User: The target is a polymerase nucleotidyl transferase domain-containing protein from Bacteroidota.

Target sequence: MIEKSIILGLILKIANSINPDKIFLIGSYASGNANNDSDIDLLVIKETKEPKYKRSIEIQRLLIGTKLPVDVVVYTNEEFEKEKNKNYSFVNVAIQDAQLMYERK

Starting antibody Fv, numbered sequentially along each chain: VH: QVQLVQSGAEVKKPGSSVKVSCKVSGGSFLFRPINWVRQAPGQGLEWMGRIWPLSGITNYAQKFQGRVTITADESTSTAYMELSSLRSEDTAVYYCARGLSKNRLDIWGQGTMVTVSS VL: DIQMTQSPSSLSASVGDRVTITCQASQDIGNWLNWYQHKPGKAPNLLISDASNLQTGVPSRFSGSGSGTHFTFTISSLQPEDIATYYCQHGYSTPPYTFGQGTKLEIK

Folding the sequences together gives this model.
């Protein structure tokens, strides 16, 4: 299991580099059900004009040196608010047990 | 079983501060937000704010912004709500409550009566 | 902020009656609506989450329905122990997670 302090440091590294609106911890670490094989799953809210499939590239490049097992998805605020209300959407499911880890002031 | 146990009743003078504690036992403190809700006599329930104990992030209702401070102490599994610059209209029962998905409040503390009088 | 408006503000009914309380949200909140029972001297008690999910241990005479902006809470057959004030509360999007003004239920 990856230590809380490592996760918090990771969140700060991402926040300082890309200046997102929010970062949520999701998945097994957020629910308290993580094990030794679990990835750190992050939902990042950031304004961008990039298509969804390209958005995580910058963040993944930032994280290469850390050797941490991190999965990142990026949504704009408009997409996040819209998807949150769609039953069974990725966002709707993920946010059920999500932990708010970073919020721009 | 998860329980939220609050500190005892307080009588305060206008202009002072009050700090109410909320101890979580029988469950994980870090993985669920703690909310604070109050009820003044003859009034409805009023959401004040919350803390995410894992990150320490807080959110406050605009009405209380600048007067309320919510904190968490992981070592004692205790959340605190401090309300400053007290006025007579702050007389209320103050509750802490555990938040779950869709921000439902499933487990509540017993309430703490705060009376503000001169 | 999202405003929650309950109707009626108070209600008297007889044991065995069907009781209906409504809650209106000032914007679309999906099914992010919760119902609470609050008796004097006690903490509020969560009855229903997600507009319609009955919480464990809550009698089946309680139910909820609705989505979007209009929600209904029903007691199918009123019992003496159901005397309380009932609140809706949204959990949608960003705080504050406001409550309706409450509906005080009394037995005739």

All structures and binding outcomes here are computed, not measured.

Can the VH Phe31Asp mutant out-bind the starting design?

Expert: No, it is predicted to fall short. In CDR-H1, Phe31 packs on the target's Gly32 and makes a backbone hydrogen bond to its Gln99. Losing the ring may cost that packing here, but the mutant's pose is uncertain.

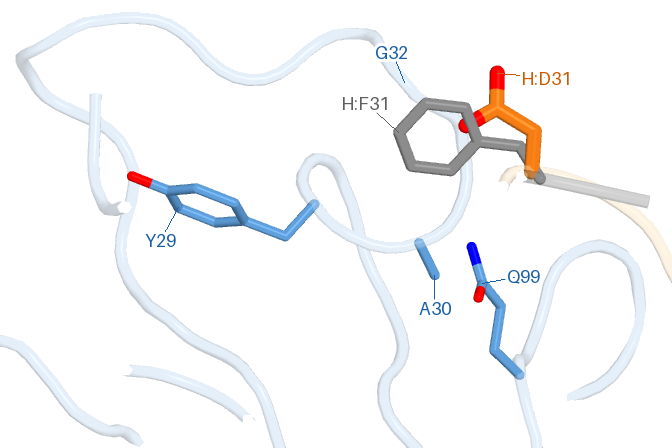
VH Phe31Asp near the target's Gly32 and Gln99, with the old side chain gray, the new one orange and target residues blue. These views use one predicted model apiece and draw its polar contacts as dashes; some don't hold up in repeat predictions, and the text doesn't count them.

User: Would VH Trp52Leu strengthen the grip?

Expert: No, the predicted grip is far weaker. This CDR-H2 tryptophan rests on the target's Gln99 and Leu100. No reliable pose emerges with leucine, which is hydrophobic too but probably cannot replace the broad, flat ring.

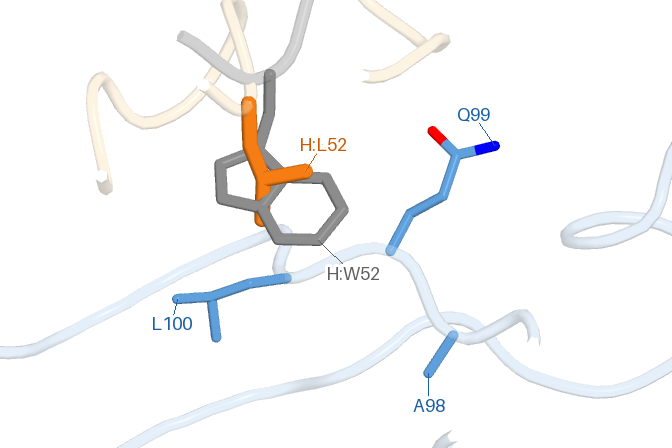
VH Trp52Leu beside the target's Gln99 and Leu100.

User: Is VH Ile57Asp an upgrade?

Expert: No, it's a large predicted downgrade. Ile57, also in CDR-H2, lies against the target's Leu100, Met101 and Tyr102. Aspartate's contacts are unresolved, but burying a charge on that largely nonpolar patch is likely costly.

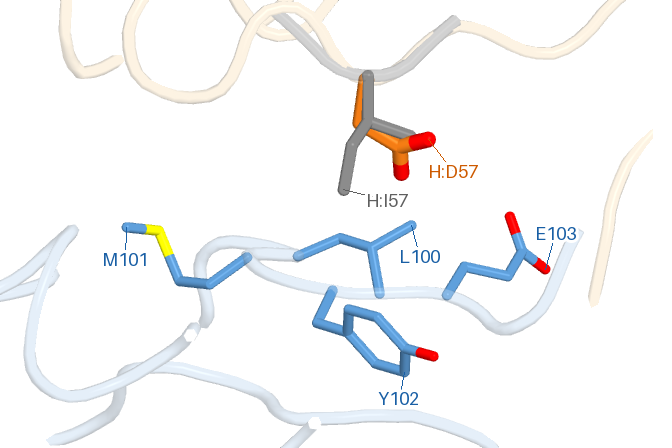
VH Ile57Asp, overlaid on the earlier pose, with the target's Leu100, Met101 and Tyr102.

User: What happens to binding with VH Arg32Gln?

Expert: It probably deteriorates sharply. Arg32 in CDR-H1 forms a salt bridge with the target's Asp97. Neutral glutamine cannot supply that charge pairing, which may be why the mutant finds no settled position.

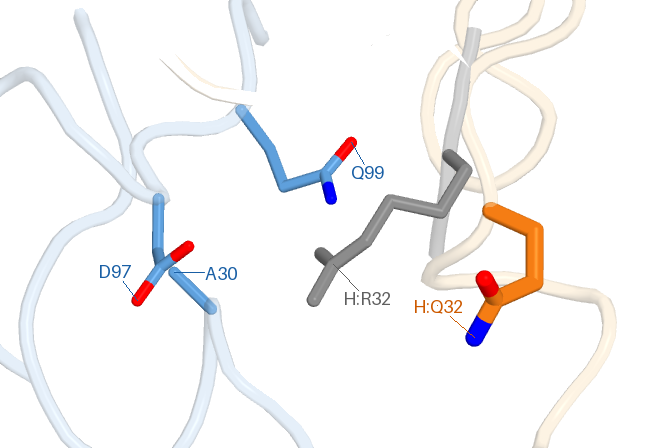
VH Arg32Gln near the target's Asp97 and Gln99.

User: In which direction does VL Tyr92Phe push binding?

Expert: Downward, in the prediction. This CDR-L3 tyrosine both packs on and hydrogen-bonds to the target's Asn85. The new pose is unclear, but phenylalanine lacks only the hydroxyl, suggesting that the hydrogen bond matters.

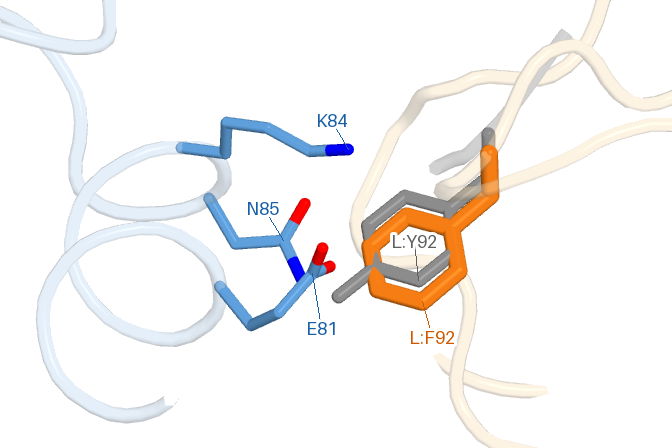
VL Tyr92Phe with the target's Glu81, Lys84 and Asn85.

User: True or false: VH Ser55His together with VL Ser93Ala changes binding very little.

Expert: False; predicted binding deteriorates badly. Ser55 in CDR-H2 hydrogen-bonds to the backbone of the target's Leu100 and packs on its Met101, while Ser93 in CDR-L3 hydrogen-bonds to its Glu81. Both hydroxyls disappear and the pose becomes uncertain, so neither swap can be singled out.

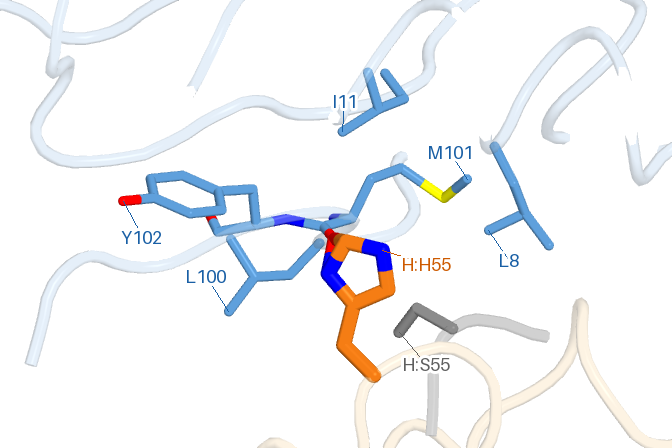
VH Ser55His near the target's Leu100 and Met101.

User: Can VH Lys102Arg beat the current lead, still the starting design?

Expert: No, it is expected to fall far short. Lys102 in CDR-H3 only grazes the target's Gln96, and arginine keeps the charge, yet no dependable pose results. The contacts don't explain this loss.

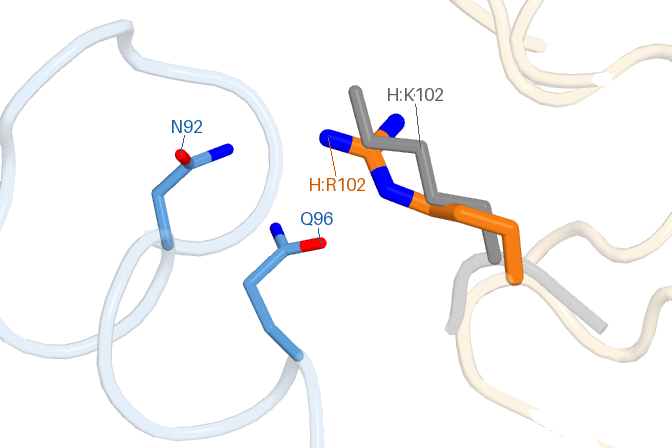
VH Lys102Arg with the target's Asn92 and Gln96.

User: Would VL Ile29Ala plus VL Ser93Asp tighten the hold?

Expert: No, the modelled hold loosens greatly. Ile29 in CDR-L1 has no stable target contact, though it may support its loop. Aspartate replaces Ser93's hydrogen bond partner for the target's Glu81 with a potentially repelling charge. The pose is unresolved, and either swap could be responsible.

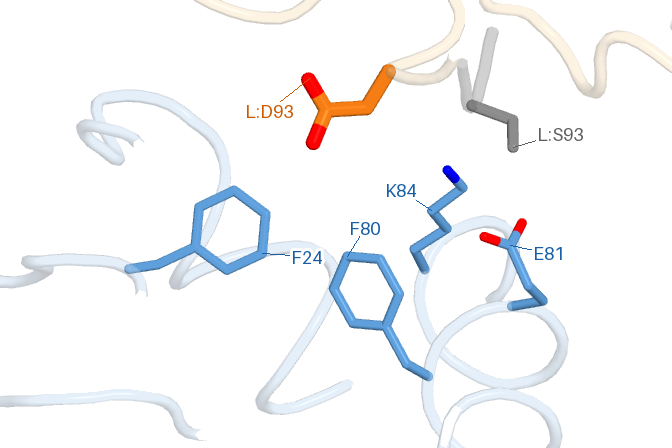
VL Ser93Asp near the target's Glu81 and Lys84.

User: Is VH Leu54Val a step up?

Expert: No, it's a big step down in the prediction. Leu54 in CDR-H2 packs against the target's Lys4 and Met101. Valine's placement is uncertain, but it may be too short to reach them.

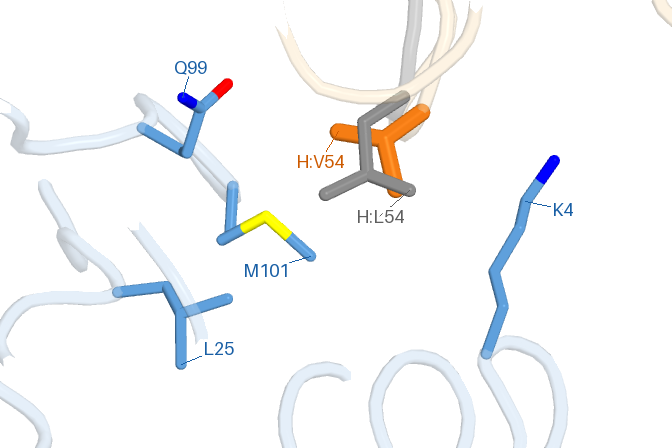
VH Leu54Val with the target's Lys4 and Met101.

User: How does binding respond to VH Ile57Ser?

Expert: It probably drops steeply, with no trustworthy pose. Serine is small and polar, so it would cover little of the target's Leu100, Met101 and Tyr102. Since it is uncharged, lost hydrophobic packing could explain both this result and aspartate's.

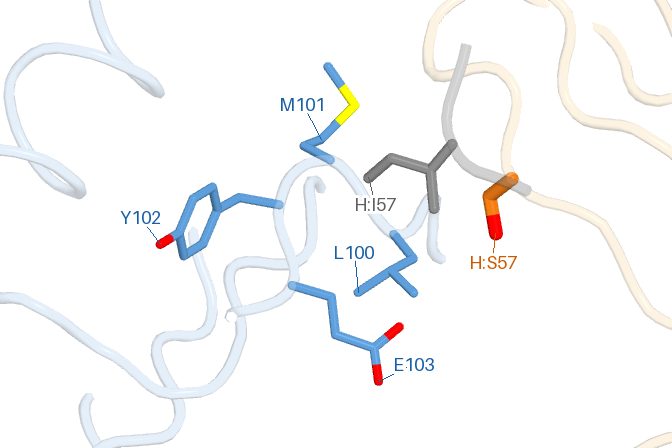
VH Ile57Ser beside the target's Leu100, Met101 and Tyr102.

User: Which way does VH Ser55Phe move binding?

Expert: Far downward, as modelled. Phenylalanine cannot make serine's hydrogen bond to the backbone of the target's Leu100, and its ring may crowd Met101 next door. That remains an inference, since the pose is unsettled.

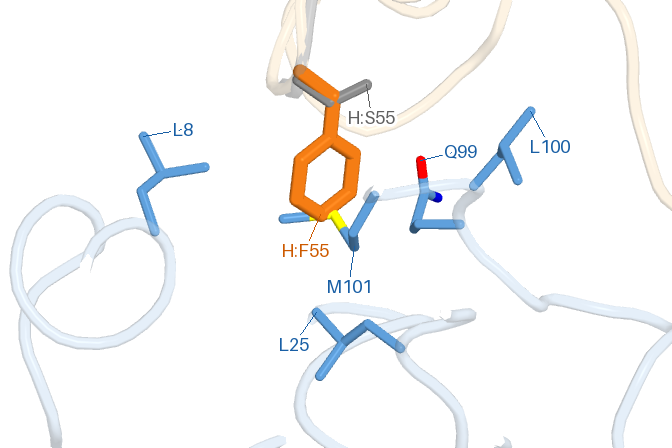
VH Ser55Phe, overlaid on the earlier pose, near the target's Leu100 and Met101.

User: True or false: VL Ser93His makes little difference.

Expert: False; computed binding is much worse. Histidine can form hydrogen bonds, but it may be too bulky to meet the target's Glu81 as serine does. Where it sits is unclear.

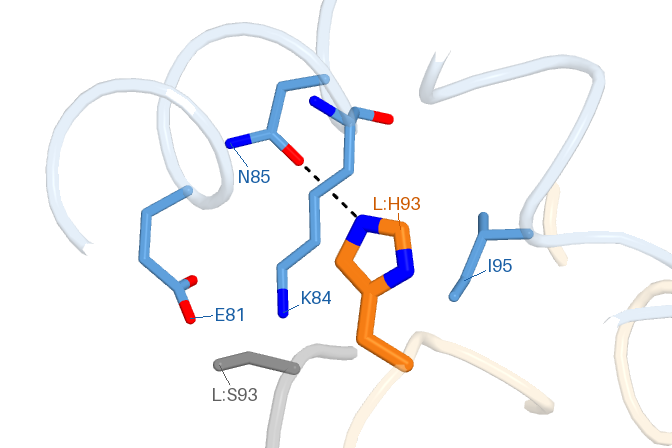
VL Ser93His with the target's Glu81, Lys84 and Asn85.

User: Can VH Phe31Trp outdo the current lead?

Expert: No, it is predicted to trail. The larger ring may fit poorly where phenylalanine meets the target's Gly32. The pose is doubtful, but aromatic character alone seems insufficient here.

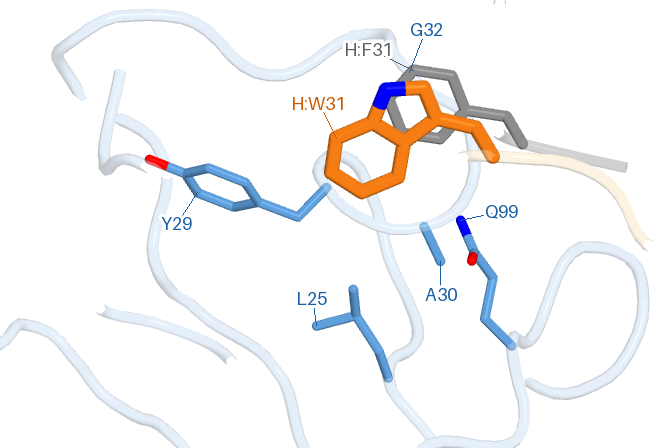
VH Phe31Trp near the target's Gly32 and Gln99.

User: Would VL Pro95Asp strengthen binding?

Expert: Yes, predicted binding strengthens, and this becomes the current lead. Pro95 in CDR-L3 has no lasting target contact, and aspartate merely brushes the target's Lys22. However, VL Tyr92 gains a hydrogen bond to the target's Glu81, and VL Thr94 now packs on its Phe24. Removing a rigid proline may let the loop settle better.

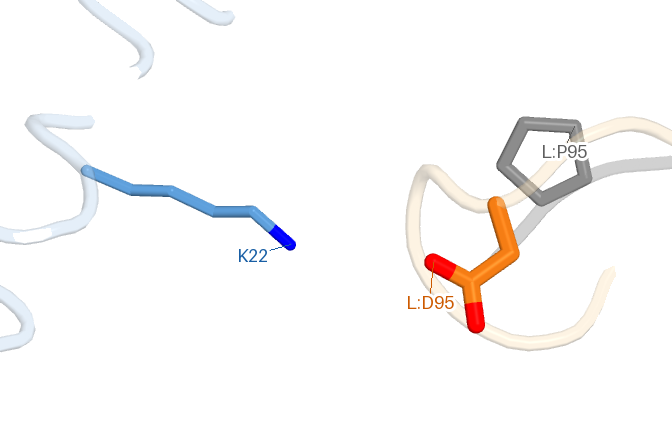
VL Pro95Asp near the target's Lys22.

User: Is VH Arg32Tyr with VH Ser55Asn an upgrade on that lead?

Expert: No, it's a major computed downgrade, without a clear pose. Tyrosine gives up the salt bridge to the target's Asp97, and asparagine may not reproduce serine's bond to its Leu100 backbone. Their effects cannot be separated.

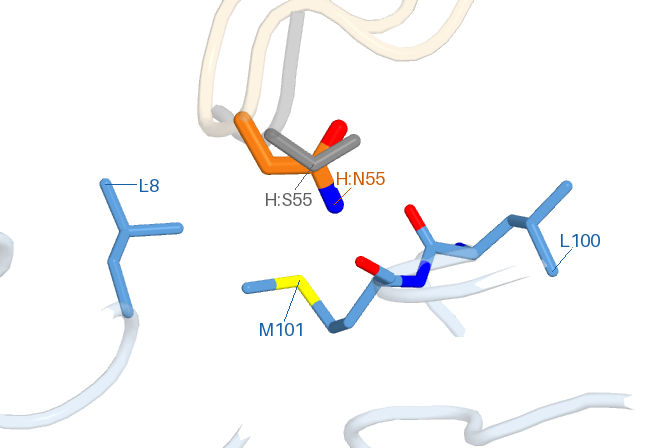
VH Ser55Asn, overlaid on the earlier pose, near the target's Leu100 and Met101.

User: What becomes of binding with VH Ile57Pro?

Expert: It probably deteriorates severely. Proline is nonpolar, but it constrains the backbone and could distort CDR-H2, spoiling isoleucine's fit against the target's Leu100, Met101 and Tyr102. Its own contacts are undetermined.

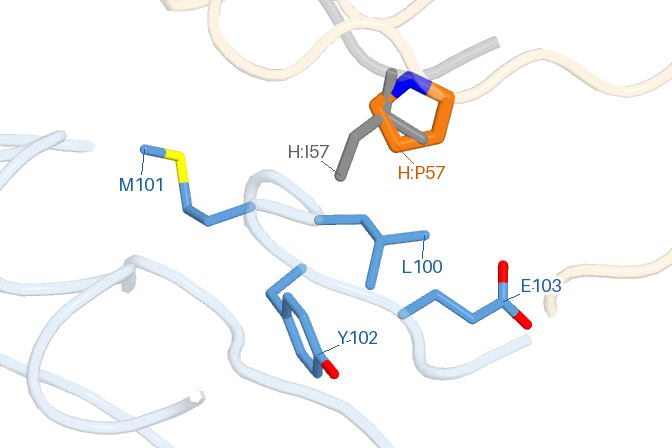
VH Ile57Pro with the target's Leu100, Met101 and Tyr102.

User: Where does VH Phe31Asp push binding now that VL Asp95 is present?

Expert: Strongly upward in the prediction, so it joins the current lead. Aspartate keeps the backbone hydrogen bond to the target's Gln99 but drops the packing on its Gly32. VH Arg32 gains a hydrogen bond to the backbone of the target's Ser31, VH Leu54 packs on its Gln99, and VH Lys102's backbone bonds to its Asp97. VH Ser101 loses contact with the target's Gln96.

The same swap hurts the starting design, so its value appears to depend on VL Asp95. The contacts don't show why.

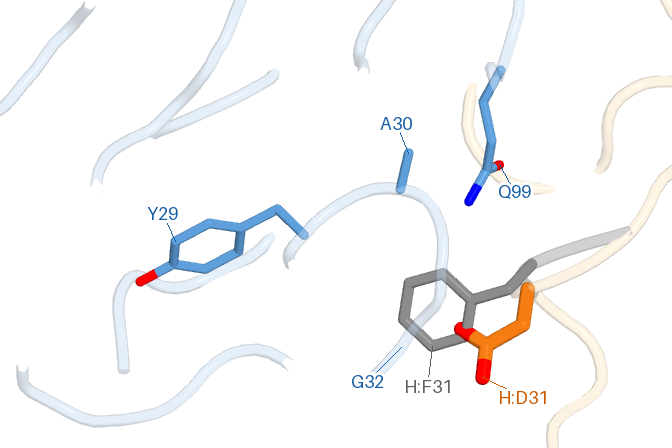
VH Phe31Asp with the target's Gly32 and Gln99.

User: True or false: VH Pro33Ala plus VH Ile57Val barely changes binding.

Expert: False; predicted binding improves, and both swaps are kept. Neither proline nor alanine at 33, in CDR-H1, steadily touches the target. Valine keeps the packing on the target's Leu100 but no longer reaches its Met101 or Tyr102. The recently gained hydrogen bonds from VH Arg32 and Lys102 also disappear.

These losses don't explain the improvement, and neither swap earns credit alone. Still, valine preserves isoleucine's branched, hydrophobic character, which may be why it is tolerated.

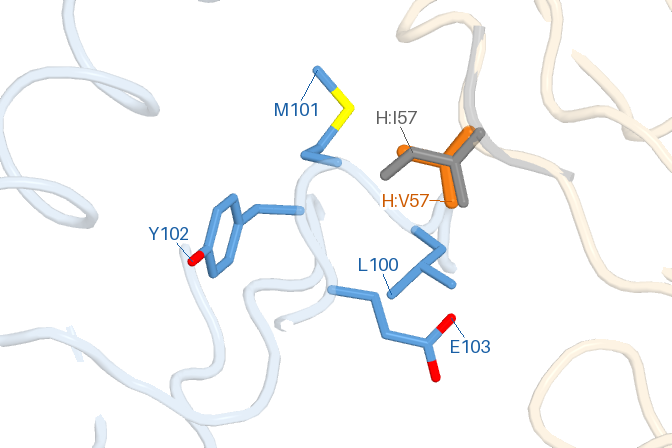
VH Ile57Val beside the target's Leu100, Met101 and Tyr102.

User: Which design is best overall?

Expert: The current lead, carrying VH Phe31Asp, Pro33Ala and Ile57Val with VL Pro95Asp. It has a confidently modelled interface and far better predicted binding than the start.

Final sequences: VH: QVQLVQSGAEVKKPGSSVKVSCKVSGGSFLDRAINWVRQAPGQGLEWMGRIWPLSGVTNYAQKFQGRVTITADESTSTAYMELSSLRSEDTAVYYCARGLSKNRLDIWGQGTMVTVSS VL: DIQMTQSPSSLSASVGDRVTITCQASQDIGNWLNWYQHKPGKAPNLLISDASNLQTGVPSRFSGSGSGTHFTFTISSLQPEDIATYYCQHGYSTDPYTFGQGTKLEIK

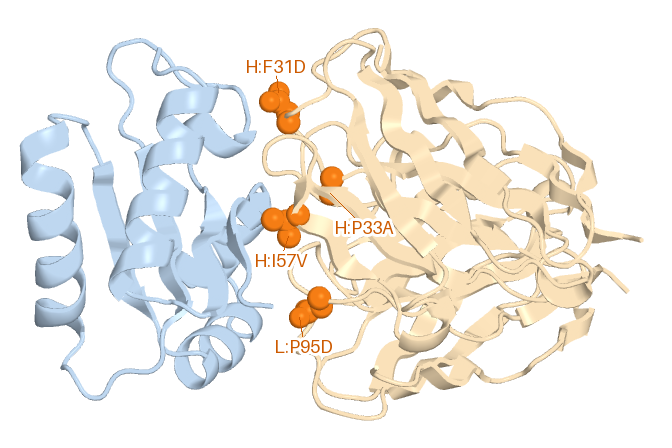
The final complex, with the target pale blue, the binder pale orange and side chains changed from the start as orange spheres.

User: What does this target want from a binder?

Expert: The predictions favor close packing along the target's Gln99 to Met101. In VH, that means a broad aromatic at 52, leucine's reach at 54, a small hydroxyl at 55 and a branched hydrophobe at 57. They also favor a positive charge at VH 32 facing the target's Asp97. VH Asn59 and Glu74 pair with the target's Glu103 and Lys4, and VH Asn103 contacts its Gln96 to Ala98, though these binder positions are untested.

On the VL side, Trp32 engages the target's Lys84, Asn85 and Ile95, and Thr94 packs on its Phe24 and Phe80. Asp95 ends up in a salt bridge with the target's Lys84, despite the like charge of nearby Glu81. With it present, aspartate is favored at VH 31.

The predictions disfavor polar residues or proline at VH 57, bulk at VH 55, smaller side chains at VH 52 or 54, and neutralizing VH 32. Even mild swaps, such as VH Lys102Arg and VL Tyr92Phe, fare poorly in the starting design, as does VL Ser93His, though a swap's effect can change with its background.